Substitutions in a minibinder against Acinetobacter TusB

The binder covers a surface where helices meet strands and loops on TusB, a sulfurtransferase complex subunit from Acinetobacter. Every structure and binding effect described here is computed, not measured.

Target sequence: MLISTLFLIQSDYSSASTKLVQLQPLLQCSDSVVLMGDAVLHAQHDALQHVERLYVLDTDAALLTPQLPTHIQVISYAQFADICLAHTRCMSIK

Starting binder, 76 residues: SKEEVEREIIEIKEEIKRLVREEIIESEQAEAYKIILDYASIRAGDGQSLEALREVKEILEKILEELRRLREEALQ

Computed backbone of the complex, before any changes:
Amino acid sequence: MLISTLFLIQSDYSSASTKLVQLQPLLQCSDSVVLMGDAVLHAQHDALQHVERLYVLDTDAALLTPQLPTHIQVISYAQFADICLAHTRCMSIK
Amino acid sequence: SKEEVEREIIEIKEEIKRLVREEIIESEQAEAYKIILDYASIRAGDGQSLEALREVKEILEKILEELRRLREEALQ
């Protein structure tokens, strides 16, 4: 079984940048990142530039309404559930 | 209905707790289900449409099917 980790970034805005920097060296190509709540405001953070599977829930995407980064996929709750269940493990970064 | 969805969410959360206690799933796997269920509560909550309730119900059934499969595999 291939290990794939889904990282859920649930940190508040002020701490999320540090958490993303700490996460960056741990990311493997099979991994995915979901930005949640106020963490979505870090969508253009340098640590996320090379993440192929970067998601934001449609309910959180409203925080990005004037600007949507091109490499982020906005997903429905149904897609979010499918993504969670497709990974071998899930880690919440708070 | 909204009330049925909320009861089902509670029941699934309790089953997940049992699966962790029985060591059928790891706490890191349980975290994914917990996050999905927390968002299900929000989606099914105040001001949500009938369509949102249907979406949540479909996801809850997917989770239930997966949990049943995991329990069956543990029984060998």
């Amino acid at each position: 079984m291939l290990i794939s980790t889904l990282f859920l970034i649930q940190s508040d805005y002020s701490s999320a940048s540090t958490k993303l920097v700490q996460l960056q060296p741990l990311l493997q190509c099979s991994d995915s990142v979901v930005l949640m709540g106020d963490a979505v405001l870090h969508a253009q953070h340098d640590a996320l530039q090379h993440v192929e599977r970067l998601y934001v829930l449609d309910t959180d995407a409203a925080l990005l309404t004037p600007q949507l980064p091109t490499h982020i996929q906005v997903i429905s709750y149904a897609q979010f559930a499918d993504i969670c269940l497709a990974h071998t493990r899930c880690m919440s970064i708070k | 209905s909204k009330e049925e969805v909320e009861r089902e969410i509670i029941e699934i959360k309790e089953e997940i707790k049992r699966l962790v206690r029985e060591e059928i799933i790891e706490s890191e796997q349980a975290e994914a289900y917990k996050i999905i269920l927390d968002y299900a509560s929000i989606r099914a909550g105040d001001g949500q449409s009938l369509e949102a309730l249907r979406e949540v119900k479909e996801i809850l059934e997917k989770i239930l099917e997966e949990l049943r499969r995991l329990r069956e595999e543990a029984l060998q």

The target offers a helical face bearing Y77, A78, F80, A81, C84 and L85, with L8, M36, L57 and C90 alongside and the acidic D58 and D82 nearby. The binder lays its second and third helices across this patch. The starting design is the first lead, and each step modifies the current lead and is compared with it.

1. What consequence does A to G at position 32 have for binding? Result: essentially none is predicted, and the lead stands. In the binder's second helix, A32 rests on target C90, which glycine only grazes. Binder E28 gains a backbone hydrogen bond to C90, while binder E55 loses contacts with target Y77 and A78, so gains and losses may cancel.

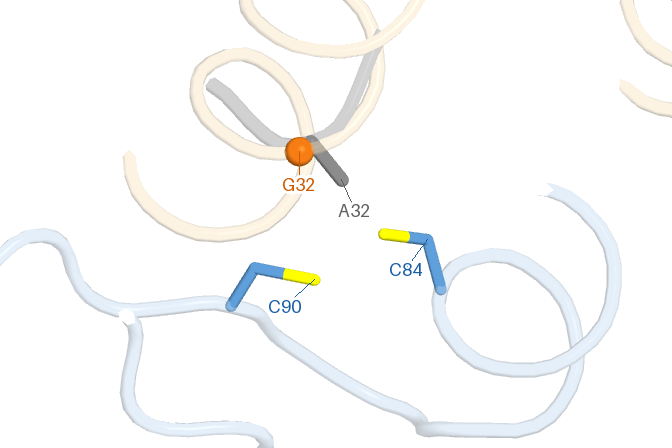
A to G at position 32 near target C84 and C90, with the old side chain gray, the new one orange and target residues blue, as in all the close-ups. These views use one predicted model apiece and draw its polar contacts as dashes; some don't hold up in repeat predictions, and the text doesn't count them.

2. Suppose we introduce I to V at position 59: what happens to binding? Result: predicted binding increases, and V59 is carried forward. Both residues sit against target Y77, A78 and A81 from the third helix. Valine may fit this face more comfortably, but the unchanged contacts do not explain the gain.

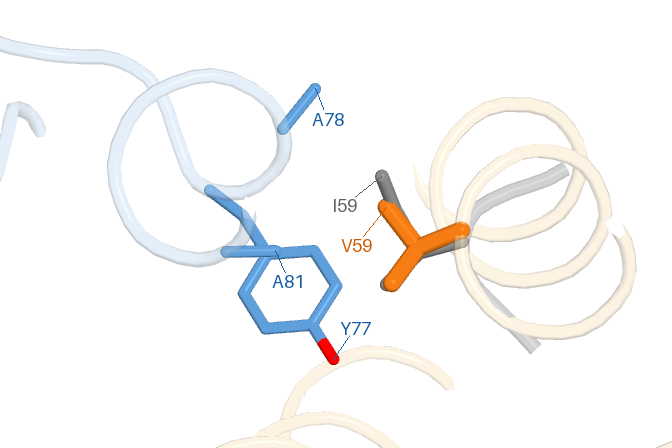
I to V at position 59, with target Y77, A78 and A81.

3. Is I to V at position 35 harmful or helpful to the complex? Result: helpful in the prediction, so V35 joins the lead. This second-helix residue keeps target L8 and F80 and adds M36, while binder E31 now meets target S92. A shorter hydrophobic side chain may let the helix settle closer.

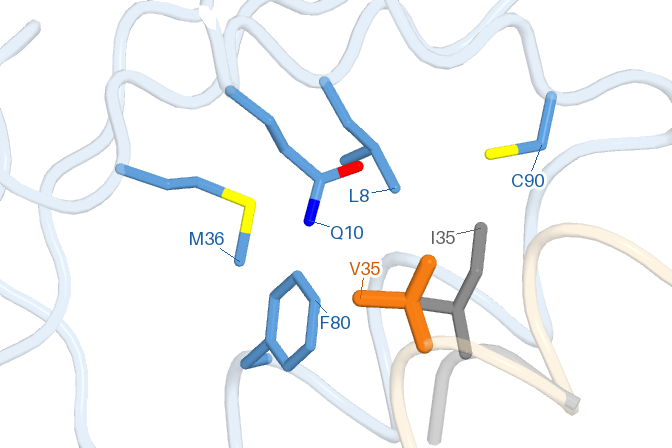
I to V at position 35, with target L8, M36 and F80.

4. What follows from V to I at position 35 together with E to K at position 55? Result: computed binding becomes much weaker, and both are dropped. Isoleucine gives up target M36, undoing step 3. In the third helix, E55 lies against target Y77 and A78 and hydrogen bonds to the A78 backbone, whereas lysine finds no stable partner. Lysine cannot accept that bond as a carboxylate can, so both substitutions plausibly contribute.

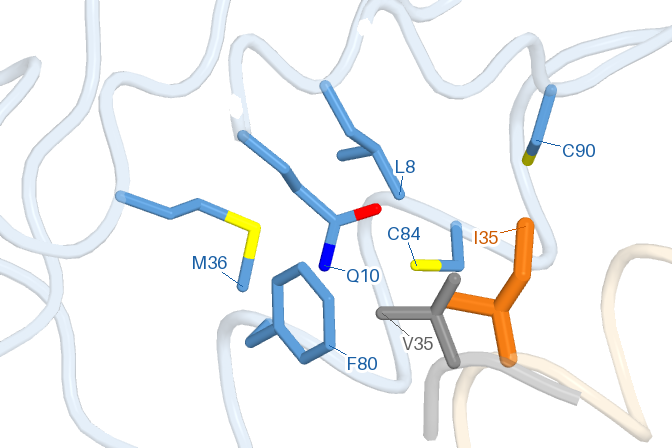
V to I at position 35, with target L8, M36 and F80.

5. If we introduce E to T at position 28 and K to F at position 62, what happens? Result: modelled binding decreases, and neither is kept. In the second helix, E28 touches target R89 and pairs its backbone with C90; threonine does neither. In the third helix, phenylalanine trades the salt bridge between K62 and target D82 for contact with L85. Either lost interaction could be responsible.

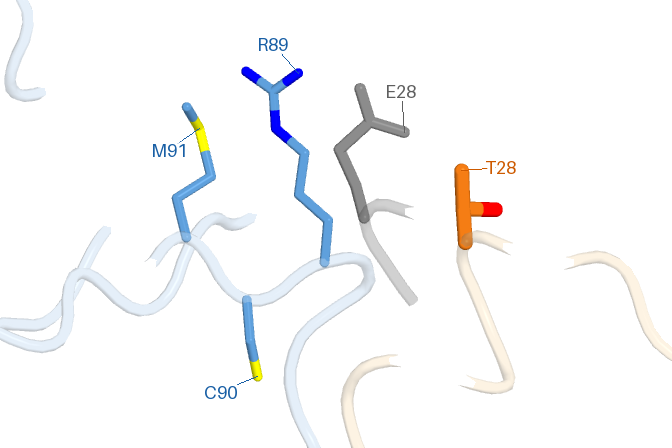
E to T at position 28, with target R89, C90 and M91.

6. Does Y to N at position 33 harm or help the complex? Result: it is predicted to be very harmful, so Y33 stays. The tyrosine leans from the second helix onto target L85, while asparagine holds no lasting contact. A small polar side chain probably cannot replace the ring as a cover for this leucine.

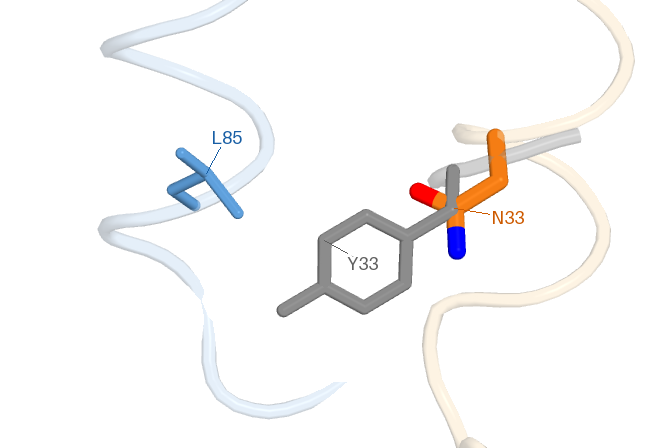
Y to N at position 33, with target L85.

7. What effect does I to V at position 36 have on binding? Result: predicted binding is about the same, and I36 remains. From the middle of the second helix, valine retains target Y77, A81 and C84, including the backbone hydrogen bond to Y77, and adds F80. Binder A40 loses its own bond to Y77. The site appears to tolerate a smaller hydrophobic residue.

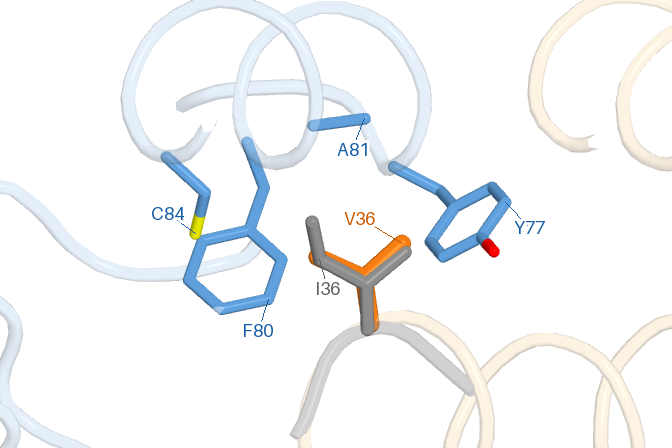
I to V at position 36, with target Y77, F80, A81 and C84.

8. Suppose we make Q to H at position 29: how does binding respond? Result: computed binding increases, and H29 enters the lead. Early in the second helix, glutamine only brushes T88 in a target loop, whereas histidine settles against it. The flat ring may offer a firmer surface than the flexible amide. Binder E66 also picks up target L85.

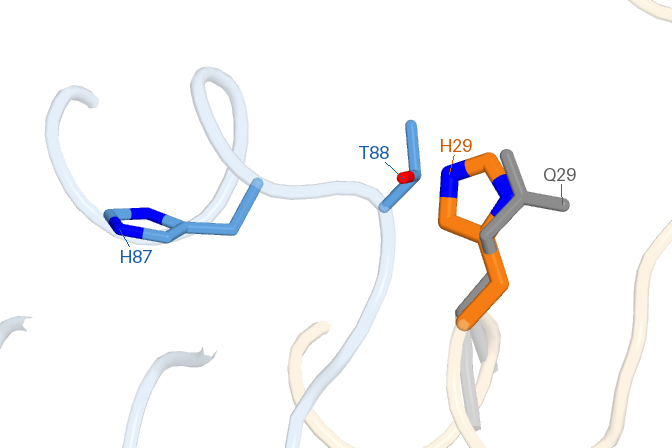
Q to H at position 29, with target H87 and T88.

9. Is E to L at position 31 harmful or helpful? Result: strongly harmful in the model, so E31 stays. This second-helix glutamate touches target C90 and S92 and hydrogen bonds to S92. Leucine keeps both neighbors and adds M91, but its side chain cannot hydrogen bond. The binder's H29 and E66 also leave their target partners. This strand edge seems to favor a polar residue over extra hydrophobic contact.

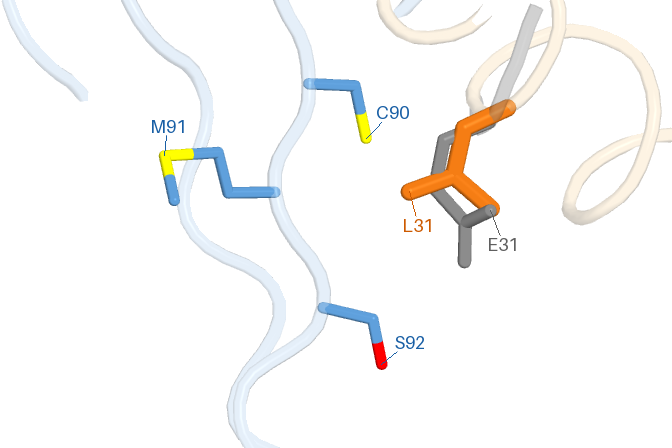
E to L at position 31, with target C90, M91 and S92.

10. What consequence does K to P at position 62 have? Result: predicted binding becomes weaker, and K62 is retained. Proline loses the salt bridge to target D82 and may distort the third helix; binder E28 and H29 lose their target contacts too. This bridge also disappears in step 5, which suggests it matters, though neither step tests the charge alone.

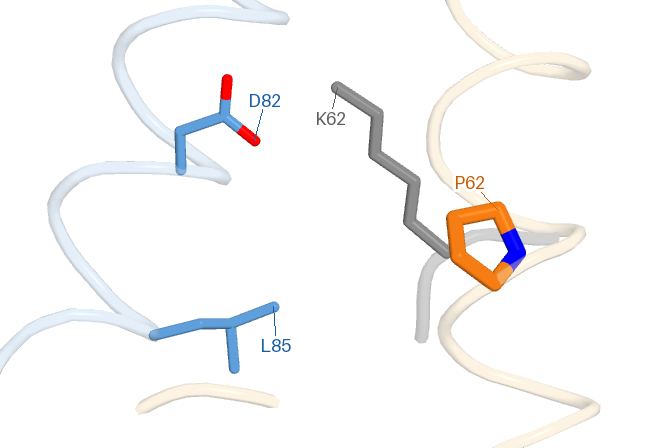
K to P at position 62, with target D82 and L85.

11. If we introduce Y to E at position 39 and I to V at position 63, what happens? Result: modelled binding increases, and both are carried forward. In the second helix, Y39 touches target M36, L57 and Y77, while glutamate keeps only Y77. Binder R43, one turn away, gains a salt bridge to target D58 and a hydrogen bond to T59, perhaps because glutamate leaves it room or steadies it. Position 63, in the third helix, has no persistent target contact either way. Neither substitution is tested alone, so the credit cannot be assigned.

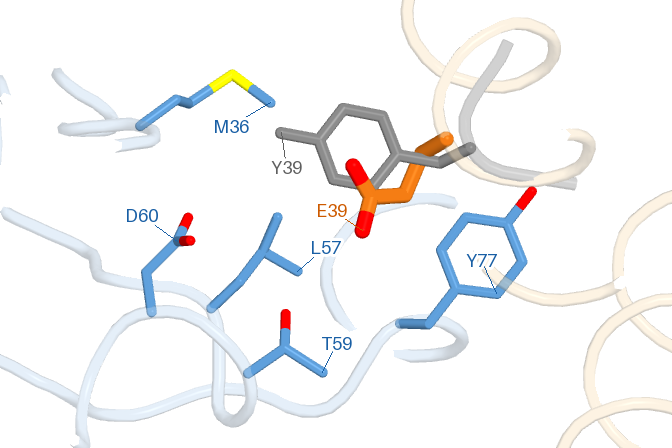
Y to E at position 39, with target M36, L57, T59 and Y77.

12. Is R to E at position 54 harmful or helpful? Result: neither; the prediction is roughly neutral, and R54 remains. Neither side chain engages the target from this third-helix position, which probably explains why reversing the charge matters so little.

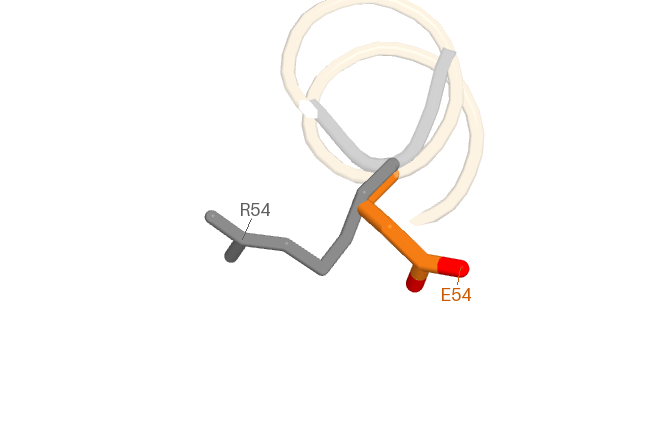
R to E at position 54, with no target residue close enough to be drawn.

13. What do V to L at position 35 and R to L at position 43 do to binding? Result: computed binding becomes far weaker, and both are discarded. L35 keeps target M36 and reaches Q10 but loses L8 and F80. Farther along the same helix, L43 still touches target Y77 but cannot make arginine's bonds to D58 and T59. Poorer fit and lost polar pairing could each contribute.

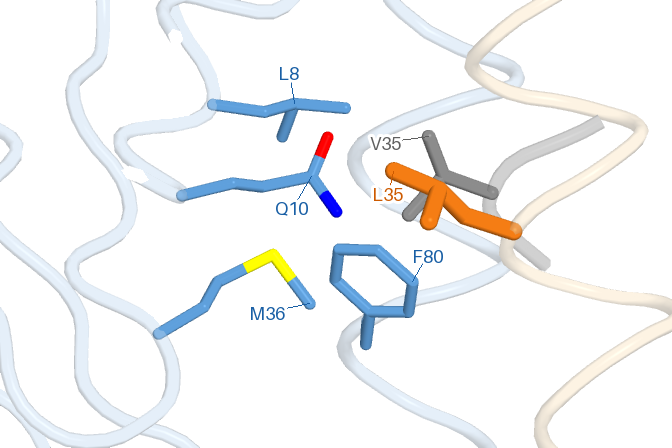
V to L at position 35, with target L8, Q10, M36 and F80.

14. Suppose we introduce I to L at position 36: what happens? Result: predicted binding stays put, and so does the lead. Like valine in step 7, leucine preserves the contacts with target Y77, A81 and C84 and adds F80. Hydrophobic character seems to matter more here than exact shape.

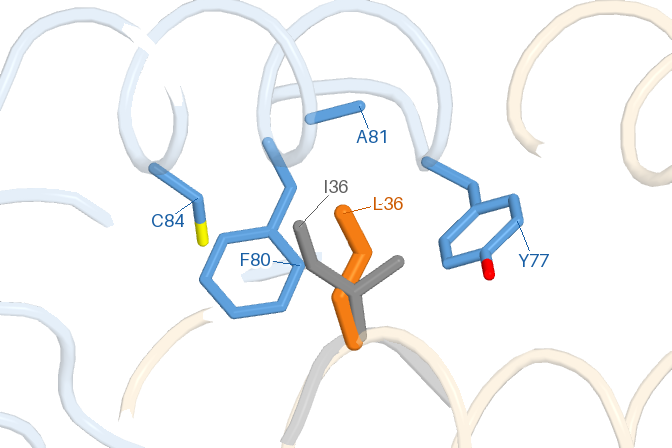
I to L at position 36, with target Y77, F80, A81 and C84.

15. Does A to Y at position 32 harm or help the complex? Result: it is predicted to harm it, and the substitution is dropped. Both residues touch target C84 and C90, but the binder's E28 loses its backbone bond to C90, H29 leaves T88, and E31 leaves C90, despite gaining a salt bridge to target K94. The bulky ring probably props this end of the helix away.

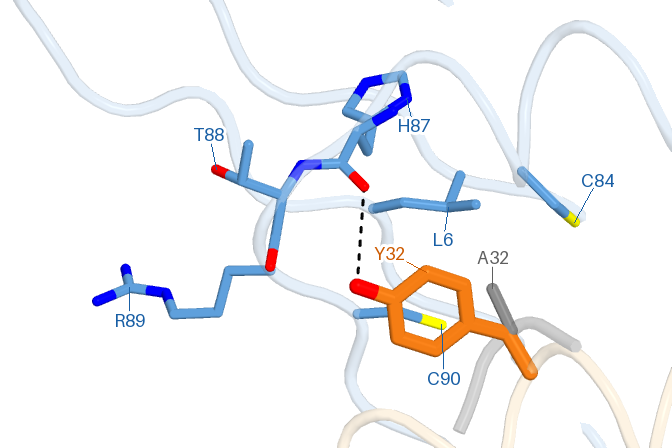
A to Y at position 32, with target C84, T88 and C90.

16. What consequence do E to A at position 4 and A to G at position 32 have? Result: modelled binding becomes stronger, and both join the lead. Position 4, in the first helix, has no stable target contact before or after. Glycine only skims target C84 and C90, while binder V35 gains target Q10 and binder I36 gains L85, perhaps through a closer approach. G32 alone is neutral in step 1, on an earlier lead, so the gain could come from A4, the changed surroundings or the combination.

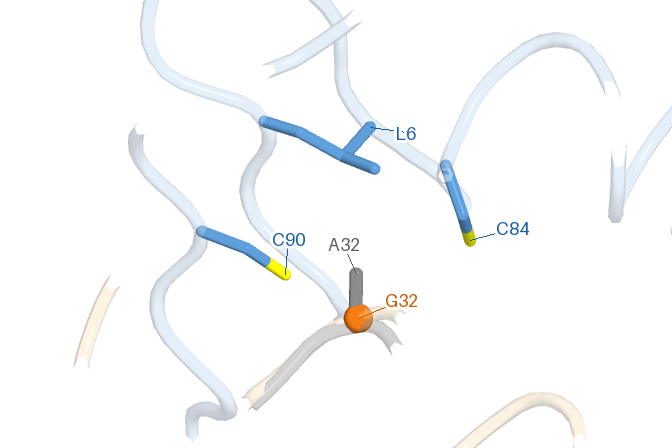
A to G at position 32, with target L6, C84 and C90.

The best design overall is the lead after step 16, predicted to bind far better than the start, with a confidently modelled interface. It carries A4, H29, G32, V35, E39, V59 and V63.

Final binder: SKEAVEREIIEIKEEIKRLVREEIIESEHAEGYKVILDEASIRAGDGQSLEALREVKEVLEKVLEELRRLREEALQ

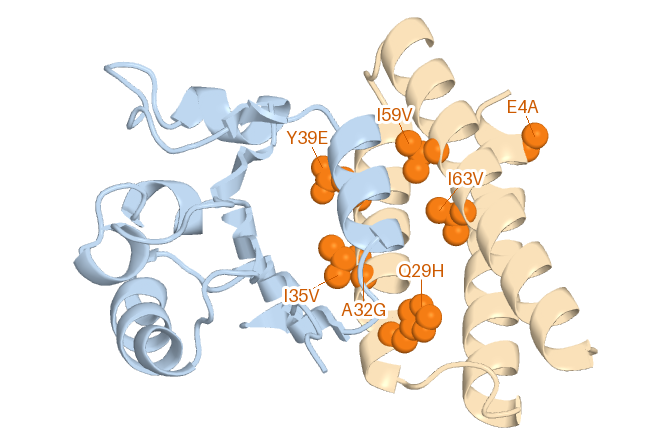
The whole final complex, with the target pale blue, the binder pale orange and side chains that differ from the start as orange spheres.

For this target, the predictions favor a compact hydrophobic center on the binder: valine at 35 against target L8, M36 and F80, valine at 59 against Y77, A78 and A81, and isoleucine, valine or leucine at 36. They favor a small residue at 32, tyrosine at 33 over target L85, and histidine at 29 beside T88.

Around that center, they favor keeping the binder's polar partners: E31 by target S92, K62 with D82 and, on evidence from paired substitutions only, E28 along R89 and C90, R43 with D58 and T59, E55 at A78, and E39 in place of tyrosine. They argue against bulk at 32, side chains larger than valine at 35, asparagine at 33, proline at 62, and trading a hydrogen bond or salt bridge for extra hydrophobic contact.